Researcher: The target is a bacterial DUF4911 domain-containing protein, possibly just one domain of it: MPVPLPTIDDDALVWRRIRVPERDVGFVRGVLEASEGLACMFAEKGGDLMLVSPSSQEQRLDEVIDDLRVELGAIVTERGANGGRKREPSSDGHA

The starting binder is a nanobody: QVQLQESGGGLVQAGGSLRLSCAASGGTFSLYIMGWFRQAPGKEREFVAASLKVRGSTYYADSVRGRFTISRDNAKNTVYLEMNSLKPEDTAVYYCAASRSIRISRFMGGRPDFWGQGTQVTVSS

Where do they meet?

Modeller: On a helical surface of the target, where hydrophobic F27, V31 and L68 lie near acidic D66, D67 and E71. Numbering runs sequentially along each chain, not by an antibody scheme. Every structure and binding effect here is inferred by computation rather than observed.

In the binder's CDR1 loop, Y32 lies against target V31 and A34. In CDR2, L52, V54 and R55 gather around target F27, while K53 touches target A34. In CDR3, I102 rests on the hydrophobic patch, R103 forms salt bridges with target D66 and D67, and the backbone of I104 hydrogen-bonds to target E71.

Researcher: What happens with the binder mutations R55Q, S101F and R103T?

Modeller: The variant is predicted to bind worse than the start. It has no reliable placement, so its new contacts are unknown. Binder S101 only grazes target D67, whereas R103 pairs with that acid and D66, and R55 hydrogen-bonds to the backbone of target R23. Removing two engaged arginines is a plausible cause, though the added phenylalanine could also matter.

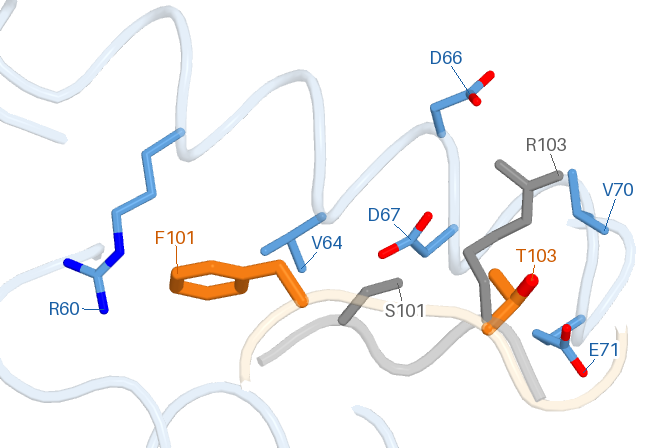
R103T and S101F near target D66, D67 and V70, with the variant laid onto the earlier pose, old side chains gray, new ones orange and target residues blue. Throughout, dashed lines are the polar contacts of just the one model drawn; the description keeps to bonds found in a majority of the models.

Researcher: And Y32V, I102L and I104F, again from the start?

Modeller: This variant is inferior by the score, and its position on the target is uncertain. Valine lacks the ring and hydroxyl with which binder Y32 covers target V31 and A34 and hydrogen-bonds to S35 and the V31 backbone. Leucine branches differently from binder I102, and F104 adds bulk beside target E71. Any of these might spoil the fit.

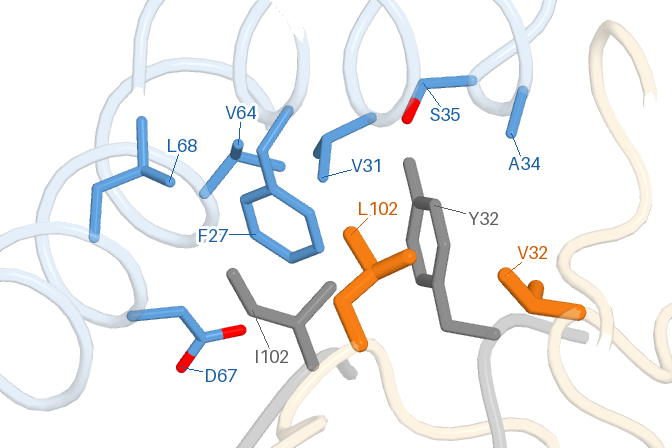
I102L and Y32V with target F27, V31, A34 and L68.

Researcher: What about Y32F, I33V and I104T?

Modeller: It is predicted to bind far better and becomes the best design so far. Binder T104 keeps the backbone hydrogen bond to target E71 and adds another, along with closer contact. A small hydroxyl-bearing side chain suits a carboxylate, which may explain the gain, though no mutation is tested alone. Binder F32 gives up the tyrosine's hydrogen bonds and touches only target A34, while position 33 makes no lasting contact before or after.

The neighbours adjust too. Binder L31 reaches target F27 and G30, K53 leaves target A34, and V54 trades target G30 and V31 for L72.

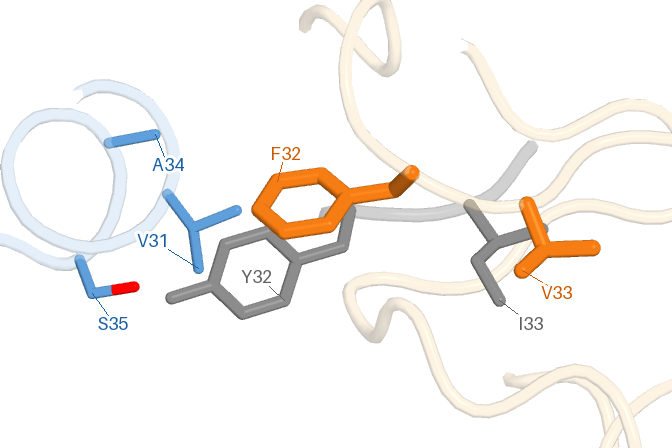
Y32F and I33V with target V31, A34 and S35.

Researcher: On that background, how do F29R, L52S and V54A fare?

Modeller: The variant is superior by the score, so these mutations join the previous three in the best design so far. Binder F29 has no steady partner, but R29 forms a salt bridge with target E33. S52 loses the leucine's faint contacts with target F27 and E71, and A54 keeps target F27 while releasing L72. Meanwhile binder F32 spreads over target F27, G30 and V31, as binder L31 withdraws. The new charge pair and better seating of that ring may both help.

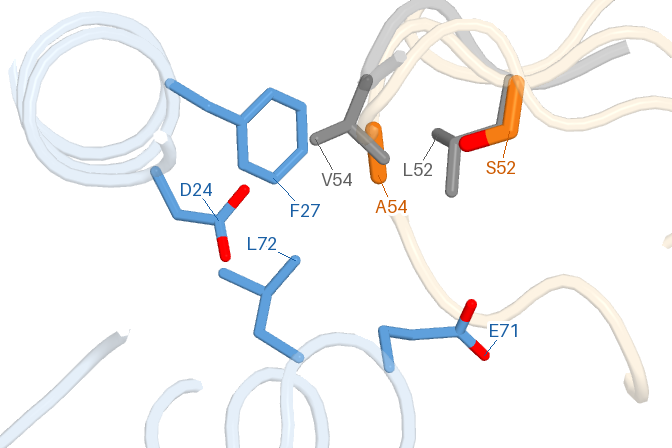
V54A and L52S with target D24, F27, E71 and L72.

Researcher: Suppose that design takes F32M, K53M and R55E.

Modeller: Predicted binding is far worse, and no dependable complex emerges. In the best design so far, binder K53 leans on target F27. Binder R55, despite nearby target R23, forms a salt bridge with target D24 and hydrogen-bonds to the L72 backbone. Glutamate would face D24 with a like charge, and flexible M32 may be a poor substitute for a flat ring.

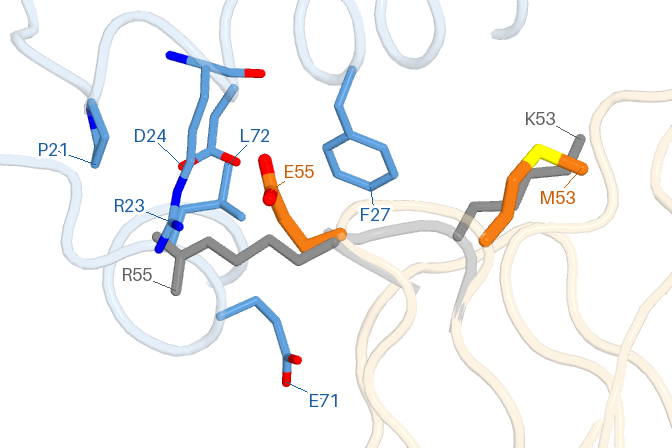
R55E and K53M near target R23, D24 and F27, with the variant laid onto the earlier pose.

Researcher: What do R29G, S30D and Y59L do?

Modeller: They make the design far inferior by the score. Binder G29 has no side chain to pair with target E33. Position 30 just brushes target A34 either way, and L59 loses the tyrosine's slight contact with target E71. Binder F32 also slips off target G30, and R55 lies less snugly against target D24. The missing salt bridge is the clearest suspect.

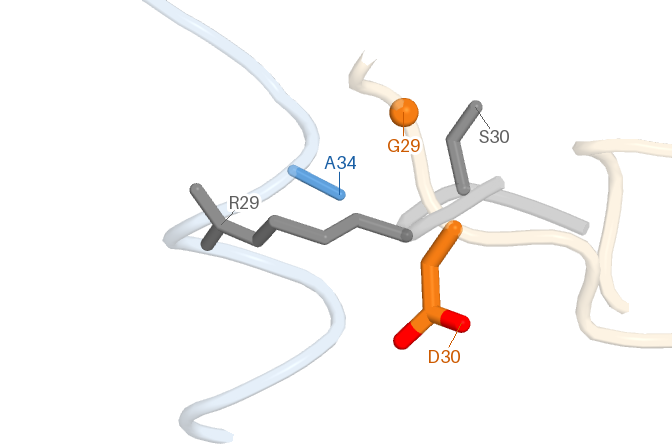
R29G and S30D near target A34, with the old binder laid onto the new pose.

Researcher: How about F32I, Y59D and I102S?

Modeller: That variant is predicted to bind much worse and cannot be placed with confidence. Binder F32 and I102 both cover target F27, with I102 also reaching D67, L68 and E71. Losing the ring and substituting a small polar serine probably leaves the hydrophobic patch poorly buried. Binder D59 could also be repelled by target E71.

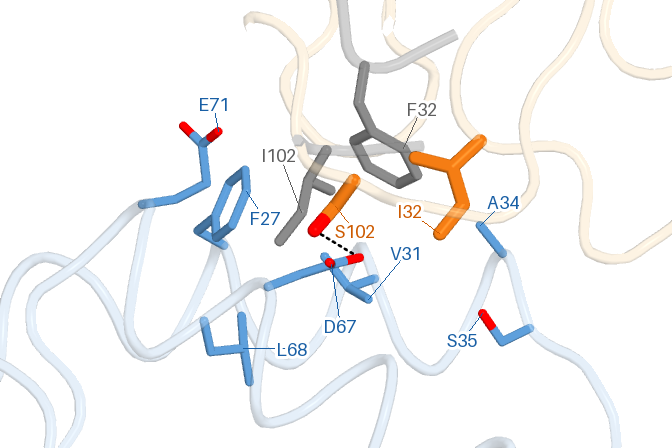
I102S and F32I with target F27, V31, A34 and L68.

Researcher: And R29S, A54I and T104L?

Modeller: By the score, the result is far inferior. Binder I54 does reach further than alanine, adding target E71 and L72 to F27. However, S29 loses the bridge to target E33, and L104 keeps the backbone hydrogen bond to E71 but loses threonine's additional one. Binder F32, K53 and R55 each shed a contact as well. Extra hydrophobic contact seems not to repay those losses.

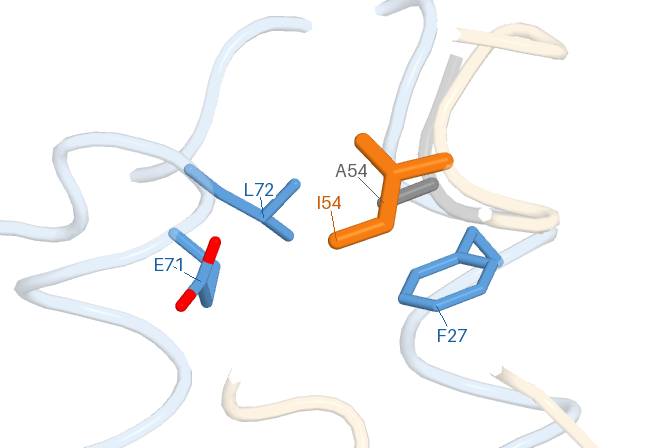
A54I with target F27, E71 and L72.

Researcher: What is the prediction for Y59K, I102V and R103F?

Modeller: Much worse binding, with the binder in a shifted position. Binder F103 takes over target F27, D67, L68 and E71, the surface I102 covers in the best design so far, while V102 touches only target V31. The salt bridges to target D66 and D67 vanish, K59 finds no steady partner, and binder K53 and R55 leave target F27 and L72, respectively. The ring appears to favor the hydrophobic patch at the expense of the surrounding contacts.

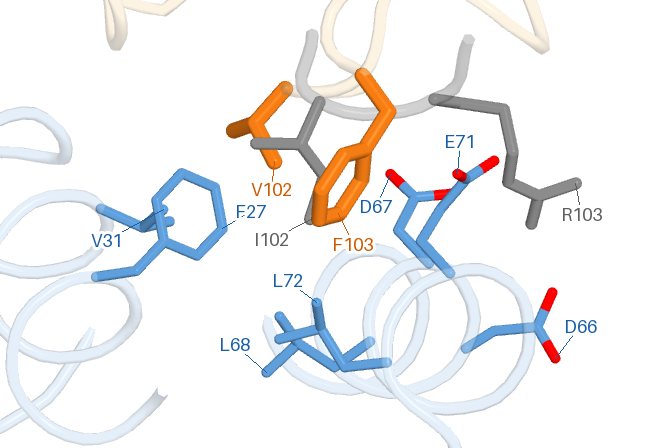
R103F and I102V with target F27, V31, D66, D67 and L68.

Researcher: What comes of F32E, Y59H and R103Q?

Modeller: A variant that is far inferior by the score, with no trustworthy binding geometry. Binder E32 would put a charge against nonpolar target F27, V31 and A34, where shedding water is costly. Q103 can hydrogen-bond but cannot offset the charges of target D66 and D67. Both seem likelier causes than H59, at the fringe near target E71.

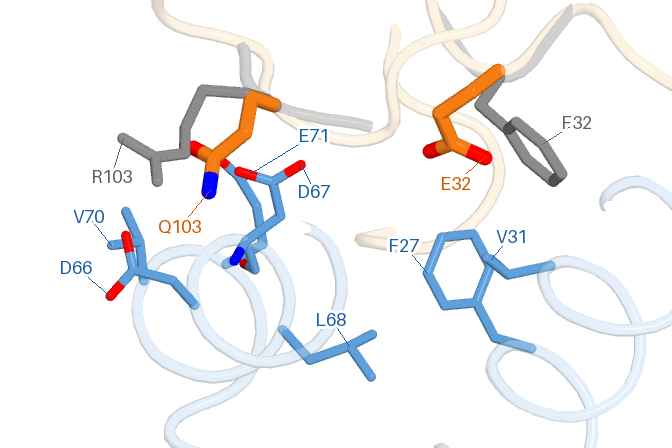
R103Q and F32E near target F27, V31, D66 and D67, with the variant laid onto the earlier pose.

Researcher: Take R55W, Y59N and R103N.

Modeller: Together they are predicted to bind far worse, and the docking is unresolved. Neither tryptophan nor asparagine is charged, so the binder can no longer form the bridges from position 55 to target D24 or from 103 to target D66 and D67. That plausibly matters more than replacing the lightly engaged binder Y59.

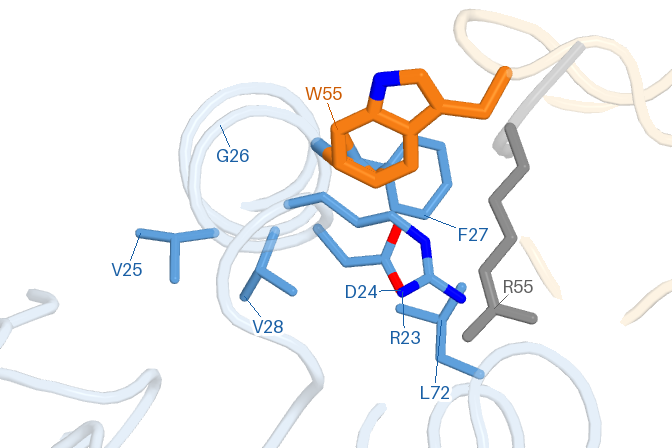
R55W with target R23, D24, F27 and L72.

Researcher: And if the mutations are A54L, R55H and R103N?

Modeller: The variant is inferior by the score. Binder H55 hydrogen-bonds to target D24 and N103 to target D67, so neutral bonds replace the salt bridges. Binder L54 adds target E71 and L72, while F32 loses target G30 and K53 loses target F27. Keeping polar partners for both acids may soften the loss, but the contacts do not fully explain why the drop is smaller than for the preceding variant.

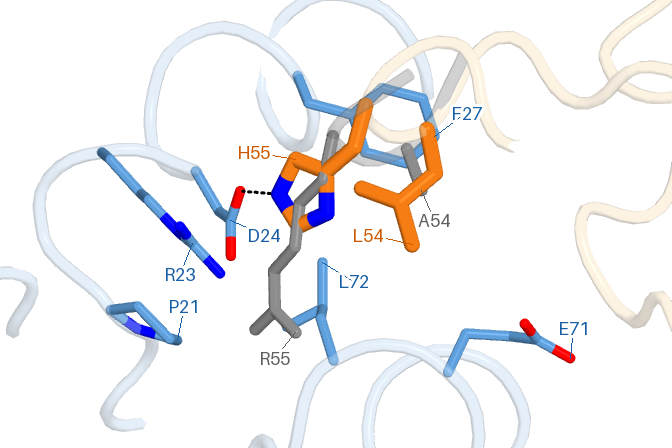
R55H and A54L with target D24, F27, E71 and L72.

Researcher: What about R29K, K53R and R55F?

Modeller: Binding is predicted to be much worse, with no convincing arrangement of the two chains. The first two mutations keep their positive charge, although they alter the reach toward target E33 and F27. Binder F55 offers neither a charge for target D24 nor a side-chain hydrogen bond for the L72 backbone. It is the most drastic chemical change, but its effect is not isolated.

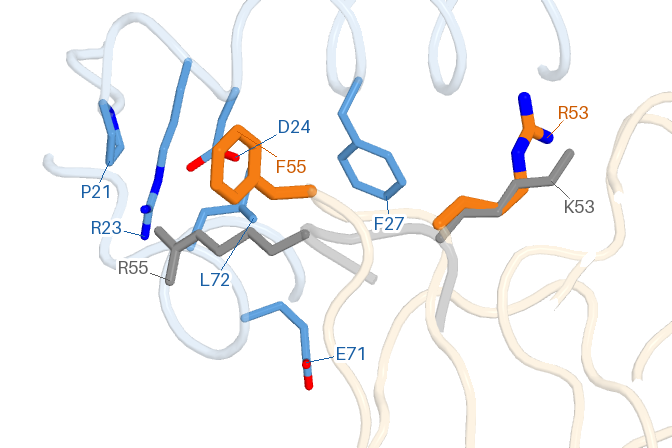
R55F and K53R with target R23, D24, F27 and L72.

Researcher: How do I102L, R103T and T104N compare with the best design so far?

Modeller: They are far inferior by the score and leave the binder's placement in doubt. This rewrites the CDR3 stretch that covers target L68, pairs with target D66 and D67, and hydrogen-bonds to target E71. Leucine stays hydrophobic and asparagine stays polar, but their shapes differ from the residues they replace, and T103 has no charge. Shape and charge may both count here.

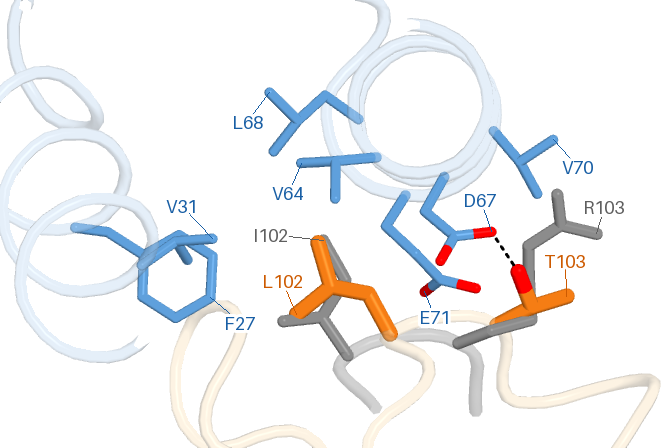
I102L and R103T with target F27, D67, L68 and V70.

Researcher: And F32R, A54Y and R103N?

Modeller: This combination is predicted to bind far worse, and no credible complex forms. Binder R32 would bring a charge to the nonpolar surface around target V31, Y54 might crowd target F27 where alanine fits, and N103 removes the charge facing target D66 and D67. Their contributions cannot be separated.

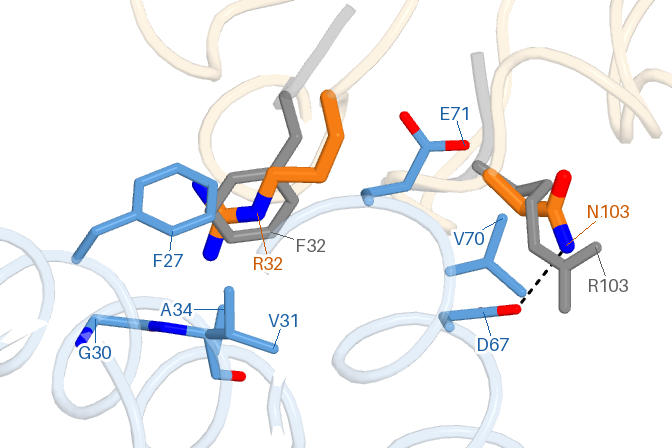
F32R and R103N with target F27, V31, A34 and D67.

Researcher: What happens with S30M, A54I and R103N?

Modeller: The score marks the variant as far inferior. Binder M30 skims target A34 just as serine does, and N103 has a hydrogen bond to target D67 in place of the salt bridges. Binder I54 again extends to target E71 and L72, while F32, K53 and R55 lose close contact with target G30, F27 and D24, respectively. Those same losses accompany the earlier A54I variant, so bulk might displace neighbours, although some also occur with alanine retained.

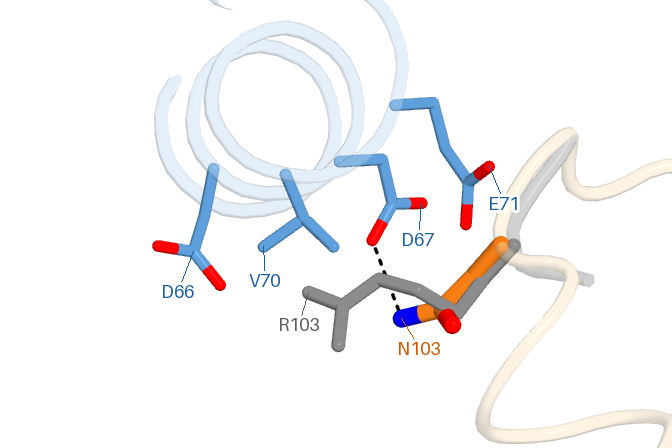
R103N with target D66, D67, V70 and E71.

Researcher: How about R29S, K53W and T104I?

Modeller: It is expected to bind much worse. Binder W53 lies against target F27 as lysine does, gaining no new partner. S29 cannot bridge to target E33, and restoring isoleucine at 104 removes the additional hydrogen bond to target E71. Binder F32 and R55 also loosen from target G30 and D24. The lost polar bonds are a likely reason.

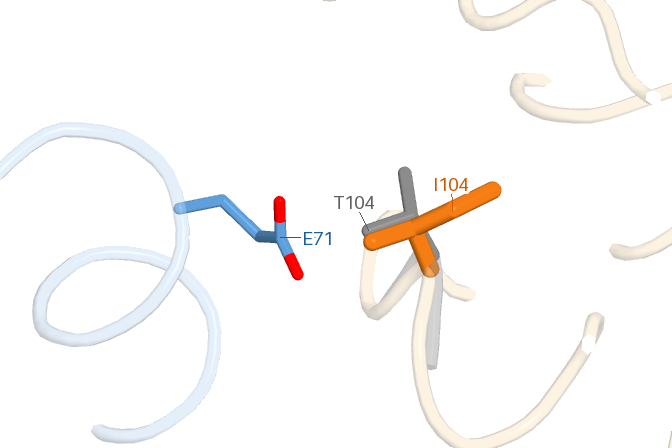
T104I beside target E71.

Researcher: And R29L, K53R and T104I?

Modeller: That variant is far inferior by the score. The same polar bonds to target E33 and E71 disappear, and binder R53 only grazes target F27. Binder L31 takes over target F27 and G30 from F32, while R55 shifts from close packing with target D24 toward E71. This resembles the CDR1 arrangement before R29 arrives, hinting that the arginine may help seat F32.

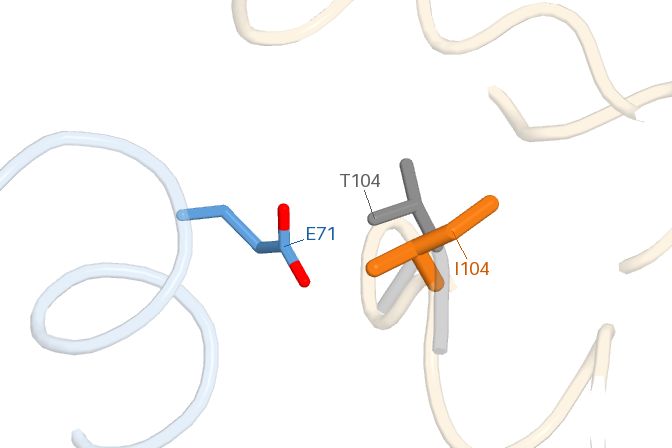
T104I with target E71.

Researcher: What do F32L, I102L and R103Y give?

Modeller: Far worse predicted binding, without a well-defined position on the target. The leucines preserve hydrophobicity but reshape the binder's two main contacts with the patch around target F27, and Y103 cannot form salt bridges with target D66 and D67. Poorer fit, lost charge or both could be responsible.

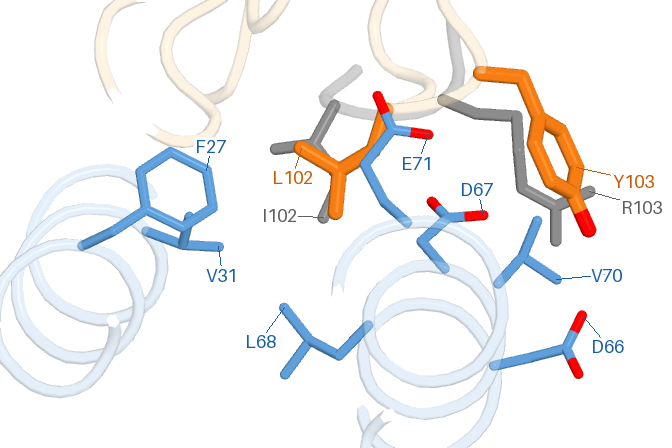
I102L and R103Y with target F27, D66, D67 and L68.

Researcher: Which design is best overall?

Modeller: The one carrying F29R, Y32F, I33V, L52S, V54A and I104T. It is predicted to bind far better than the start, with moderate confidence in the modelled interface.

Its sequence is: QVQLQESGGGLVQAGGSLRLSCAASGGTRSLFVMGWFRQAPGKEREFVAASSKARGSTYYADSVRGRFTISRDNAKNTVYLEMNSLKPEDTAVYYCAASRSIRTSRFMGGRPDFWGQGTQVTVSS

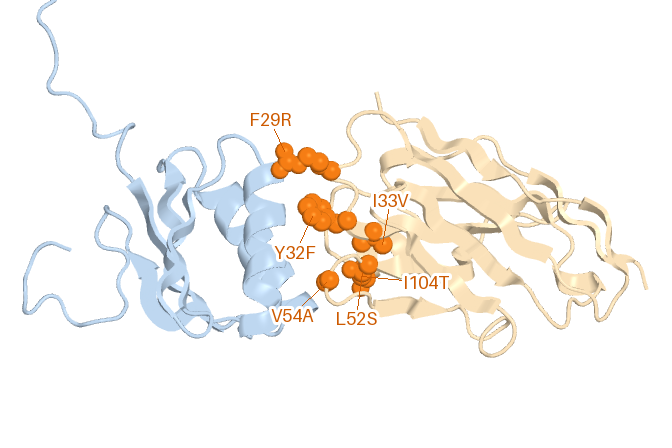
The whole final complex, with the target pale blue, the binder pale orange and side chains that differ from the start as orange spheres.

Researcher: So what does this target want from a binder?

Modeller: The predictions favor a fitted hydrophobic centre with polar partners around it, though every mutation comes in a group, so individual roles remain inferences. At the centre, they favor phenylalanine at binder position 32 over target F27, G30, V31 and A34, and isoleucine at 102 against target F27 and L68. Binder K53 and a small A54 complete the cover of target F27.

Around the edge, they favor arginines at binder positions 29, 55 and 103, facing target E33, D24 and the D66 and D67 pair, respectively, with threonine at 104 hydrogen-bonding to target E71. They argue against losing the ring or adding charge at 32, reshaping 102, putting large side chains at 54, or trading those arginines and the threonine for extra hydrophobic bulk.